Q: What is the target, and where is the site?

A: It is a Sel1 repeat family protein from Xenorhabdus, possibly just one domain. The site is a mostly helical surface in its N-terminal half, mixing hydrophobic and acidic side chains.

Q: The target sequence is: MDEKTHIEILHALANSGHIGAQYELGTMYAEGKGVKQDYIKAKDWYEKAALQGDIDSQASLGFMYYNAEGIPQDYIKAKEWFEKAAAQGSAASQAFLGIMYYVLCIM

The starting binder, a nanobody, is: QVQLQESGGGLVQAGGSLRLSCAASGNFRSYSLMGWYRQAPGKEREFVAAIYLAVITYYADSVKGRFTISRDNAKNTVYLQMNSLKPEDTAVYYCASGSLRYWGQGTQVTVSS

Where do the answers come from?

A: All structures and binding outcomes here come from a prediction model, not from measurement. Numbering is sequential along each chain, with no antibody scheme. Every replacement is in the binder, made on the running best.

Q: Take F28->I in CDR1, where F28 has no steady contact with the target. How does predicted affinity change?

A: Predicted affinity holds steady, so the starting design remains the running best. I28 makes no steady contact either. Binder E44 loses its hydrogen bond to the backbone of target M1, at no apparent cost.

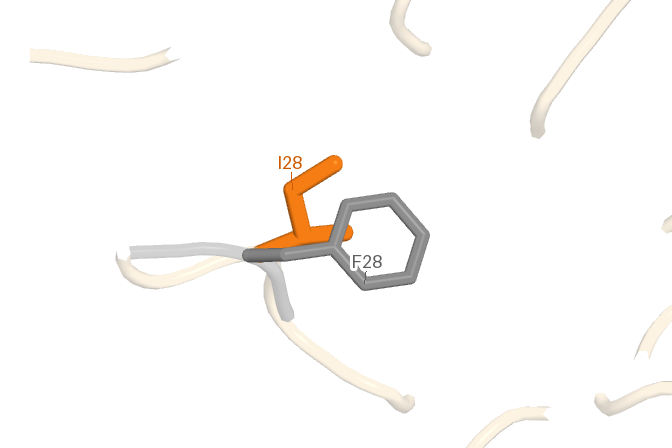
F28->I has no target residue near enough to draw; close-ups show the old side chain in gray, the new in orange and target residues in blue. Throughout, dashed lines are the polar contacts of just the one model drawn; the text follows the consensus of the predictions, so the two can differ.

Q: Y31 in CDR1 only grazes target G20 and E24. Where does Y31->D stand against the running best?

A: Ahead in predicted binding, and it is carried forward. D31 packs on target G20 and hydrogen-bonds to its backbone, while binder Y52 stops packing there. A short polar side chain probably suits this exposed backbone better than a loosely placed ring, enough to outweigh the like charge of nearby target D54.

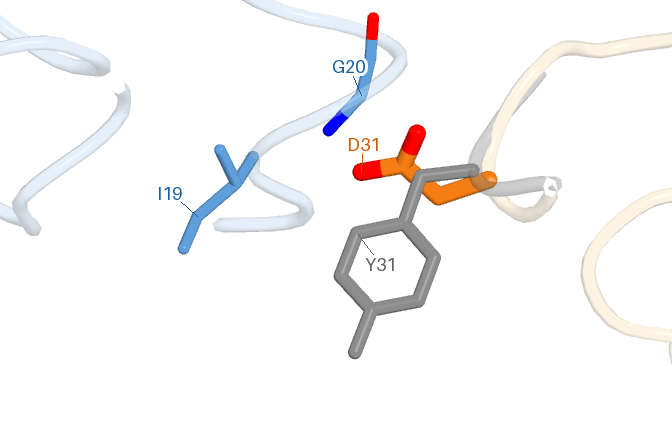
Y31->D is shown with target I19 and G20.

Q: R29 in CDR1 packs on target Y23 and forms salt bridges with target D54 and D56. Is R29->V predicted to make a weaker binder?

A: Yes, far weaker, and R29 stays. The model cannot place this variant reliably. Valine has neither the reach nor the charge to pair with the aspartates, which likely removes an anchor.

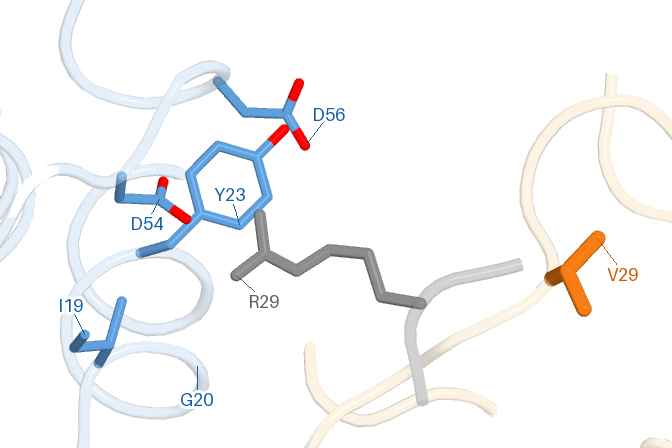
R29->V is overlaid on the running best's pose, with target Y23, D54 and D56.

Q: L33 in CDR1 packs on target H6, I9 and L10, and its backbone hydrogen-bonds to target E24. After L33->F, does the binder attach better?

A: No, it is predicted to attach less well, so L33 stays. F33 keeps those contacts and adds target L13, but framework residues E44 and R45 lose hydrogen bonds to the backbone of target M1 and D2. The larger ring may shift how the binder sits.

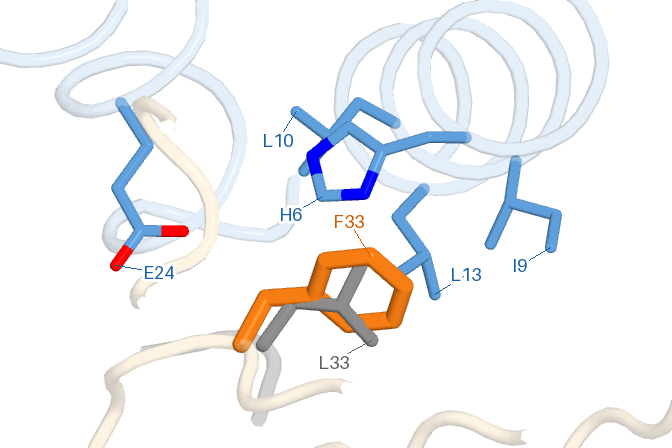
L33->F is shown with target H6, I9, L10, L13 and E24.

Q: G98 in CDR3 hydrogen-bonds through its backbone to target H6. What does G98->T do to predicted affinity?

A: Predicted affinity falls, and glycine is retained. T98 loses that bond and merely brushes target E24. Packing on target M28 passes from binder L100 to S99, and the same two framework bonds disappear. A branched side chain probably disturbs a loop shape that glycine allows.

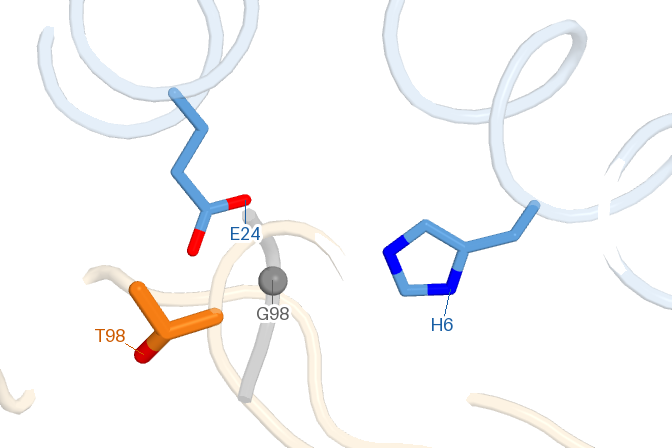
G98->T is shown with target H6 and E24.

Q: L33->I changes the leucine lying against target H6, I9 and L10. How does it compare with the running best?

A: It is behind in predicted binding and is dropped. I33 keeps the backbone bond to target E24 but packs only on L10. Both framework bonds go, as does the bond from binder Y52 to target G20. With phenylalanine also behind, this patch seems to select for leucine's shape as well as hydrophobicity.

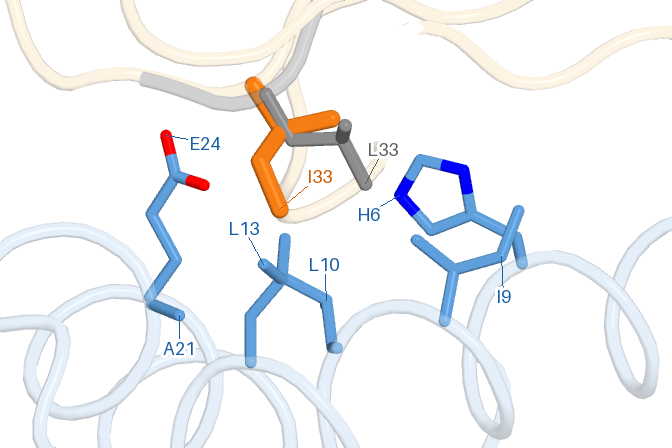
L33->I is shown with target H6, I9, L10 and E24.

Q: R29->F replaces the arginine that meets target Y23, D54 and D56. Does it weaken predicted binding?

A: Yes, greatly, and it is discarded, with no dependable pose to inspect. A ring could in principle pack on target Y23, but it cannot form salt bridges. Together with valine, this suggests that the positive charge matters.

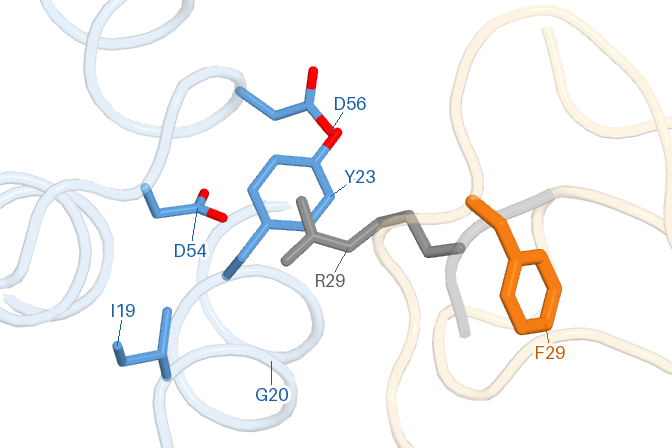
R29->F is shown with target Y23, D54 and D56.

Q: In the running best, Y58 in CDR2 packs on target I9. Is attachment better after Y58->F?

A: No, predicted attachment is poorer, and Y58 stays. F58 packs on target I9 and L13, while binder R45 loses its backbone bond to target D2. The missing hydroxyl had no evident partner on the target, so the contacts do not clearly explain the drop.

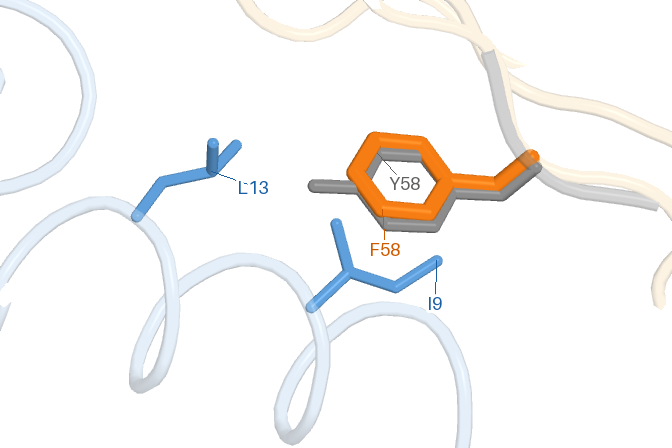
Y58->F is shown with target I9 and L13.

Q: Y58 rests on target I9, and L100 in CDR3 packs on target E3, H6 and M28. Describe the change in predicted affinity from Y58->W + L100->R.

A: Predicted affinity falls sharply, and neither replacement is kept. No trustworthy pose emerges. Tryptophan may be too bulky, or arginine may suit the leucine's partly nonpolar surroundings poorly, but the two effects cannot be separated.

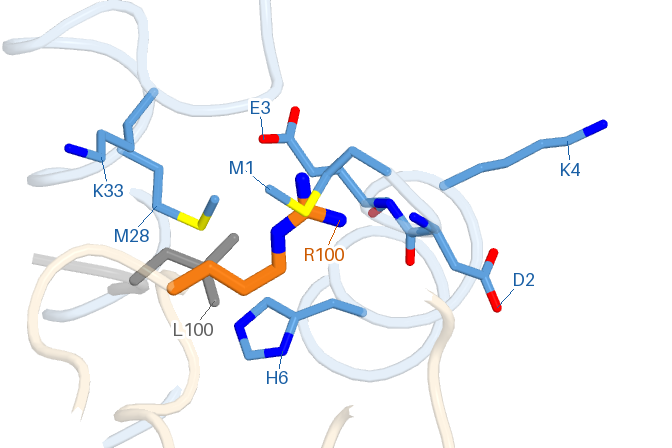
L100->R is overlaid on the running best's pose, with target E3, H6, M28 and K33.

Q: Where does Y58->I, replacing the ring on target I9, stand relative to the running best?

A: Far behind in predicted binding, so it is set aside. Its placement on the target is uncertain. Since phenylalanine costs less, a flat ring probably fits here better than a short, branched side chain.

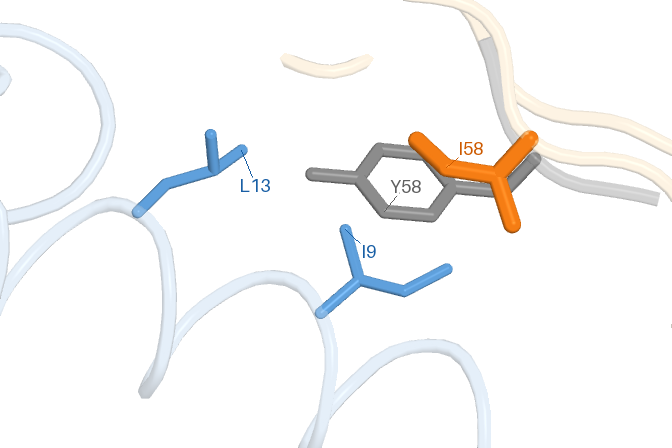
Y58->I is shown with target I9 and L13.

Q: In CDR3, S99 lightly touches target H6, E24, T27, M28 and K33, and R101 forms a salt bridge with target E31. Is the S99->T + R101->K candidate weaker?

A: It is predicted to be stronger, in fact, and both replacements are carried forward. T99 packs on target E24, T27 and M28, and K101 keeps the salt bridge, though binder R45 loses its backbone bond to target D2. Threonine's extra methyl may firm up a loose contact, but neither replacement can be credited alone.

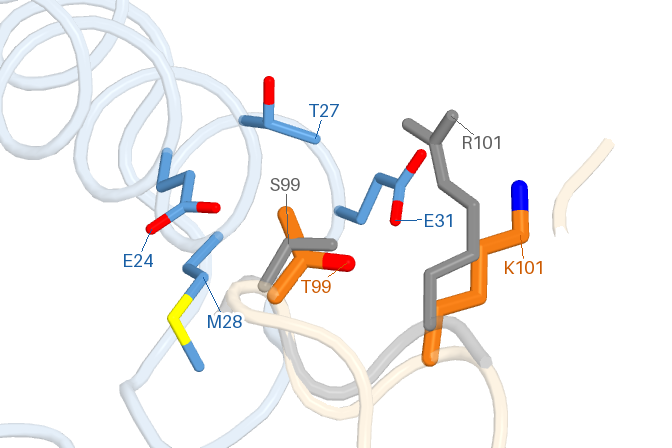
S99->T + R101->K is shown with target E24, T27, M28 and E31.

Q: S32 in CDR1 hydrogen-bonds to target E24. Does the binder attach better after S32->N?

A: No, it is expected to attach less well, and serine stays. N32 makes only glancing contact with target E24, without the hydrogen bond. The longer amide may fit awkwardly where a small hydroxyl sits comfortably.

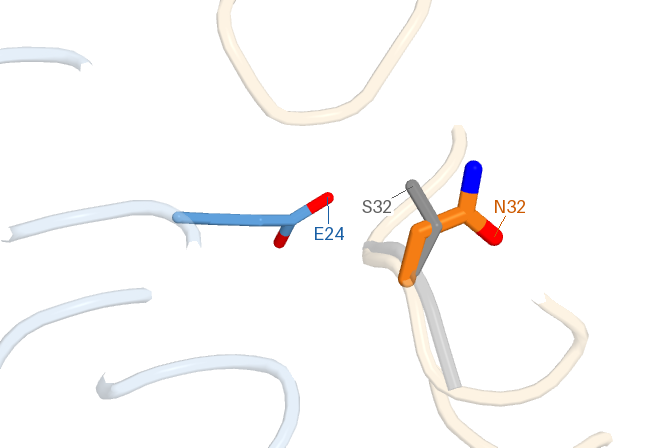
S32->N is shown with target E24.

Q: F28 still has no steady target contact. How does predicted affinity respond to F28->I on the present running best?

A: Predicted affinity rises, and I28 is carried forward. It still has no steady contact, so the interface offers no explanation. The same replacement was neutral earlier, so its effect may depend on the intervening changes or reflect variation in the predictions.

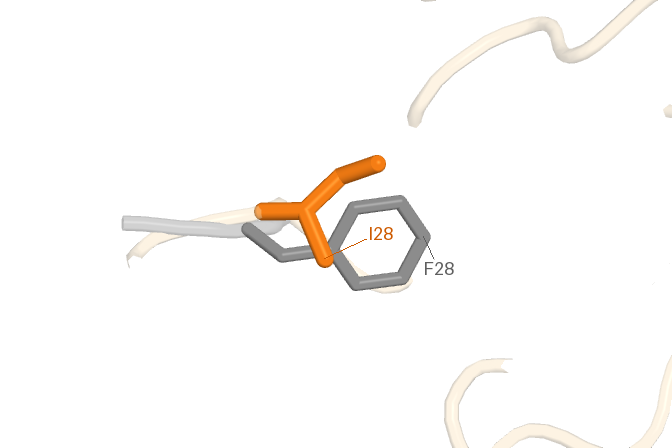
F28->I is shown with no target residue close enough to draw.

Q: L53 in CDR2 just brushes target H18. Where does L53->G stand?

A: Ahead in predicted binding, and it becomes the running best. G53 has no steady target contact, but neighboring Y52 gains packing on target A21 and a hydrogen bond to its backbone. Binder R45 regains its bond to target D2, while S32 loses its bond to target E24. Glycine may free the loop to seat Y52 more closely.

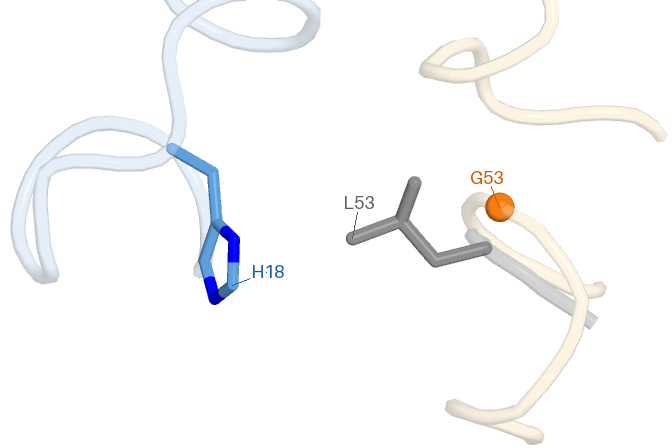
L53->G is shown with target H18.

Q: S32 now only skims target E24. Does S32->D make a weaker binder?

A: Yes, it is predicted to be much weaker, with no reliable pose, so S32 stays. Aspartate would plausibly be repelled by target E24. Neutral asparagine also fared worse than serine, so size may contribute too.

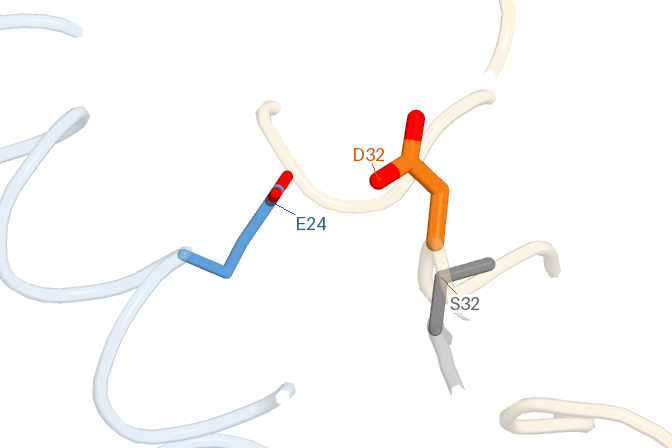
S32->D is shown with target E24.

Q: A54 in the binder's CDR2 has no steady target contact. Does A54->V improve attachment?

A: No, predicted attachment is about as before, and the running best is unchanged. V54 makes no steady contact either, so its extra bulk probably has nothing to pack against.

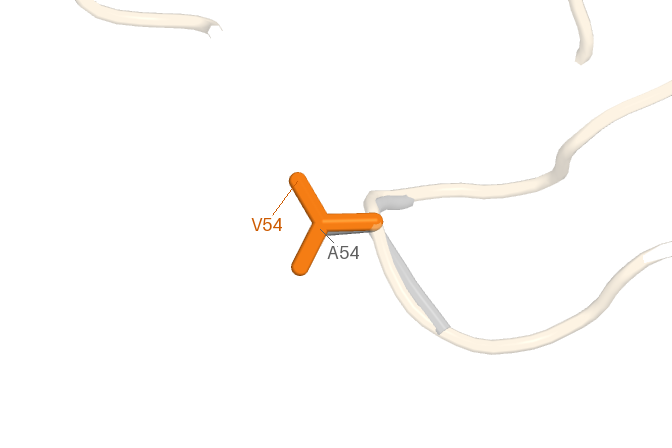
A54->V is shown with no target residue within drawing range.

Q: K101 in CDR3 forms a salt bridge with target E31. What happens to predicted affinity with K101->N?

A: Predicted affinity holds steady, and K101 is retained. N101 hydrogen-bonds to target E31 instead. Binder R45 trades its packing on target M1 and backbone bond to D2 for packing and a salt bridge with D2. A neutral polar partner seems sufficient for E31, although that rearrangement may compensate.

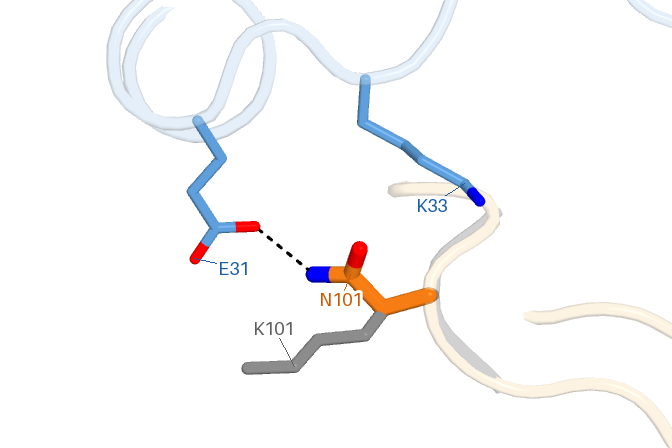
K101->N is shown with target E31 and K33.

Q: Which design is best overall?

A: The one carrying F28->I + Y31->D + L53->G + S99->T + R101->K. Its predicted binding is far better than the start's, and its interface is modelled with confidence.

Its sequence is: QVQLQESGGGLVQAGGSLRLSCAASGNIRSDSLMGWYRQAPGKEREFVAAIYGAVITYYADSVKGRFTISRDNAKNTVYLQMNSLKPEDTAVYYCASGTLKYWGQGTQVTVSS

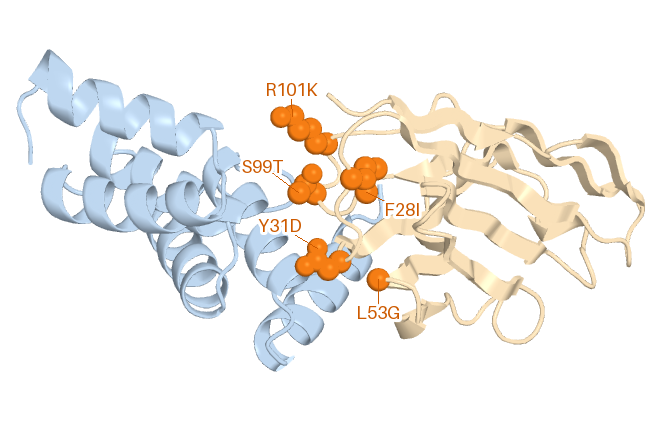
The whole final complex shows the target in pale blue, the binder in pale orange and side chains that differ from the start as orange spheres.

Q: What does this target want from a binder?

A: The predictions favor a long, positive side chain at binder position 29, where arginine pairs with target D54 and D56. On the hydrophobic patch of target I9, L10 and L13, they favor leucine at 33 and tyrosine at 58. Binder F47, Y52 and I56 also pack there, and Y37 meets target H6, though none of these four is varied.

Around target G20 and A21, they favor a short hydrogen-bonding residue at binder 31, as aspartate is, and glycine at 53 beside Y52. In CDR3, they favor glycine at 98, whose backbone bonds to target H6, and the combination of T99, L100 and K101 along target T27, M28 and E31. Asparagine serves about as well at 101.

The predictions argue against uncharged hydrophobic residues at binder 29, phenylalanine or isoleucine at 33 and 58, threonine at 98, and the pairing of W58 with R100. At 32, next to target E24, they favor keeping serine and avoiding asparagine and especially aspartate.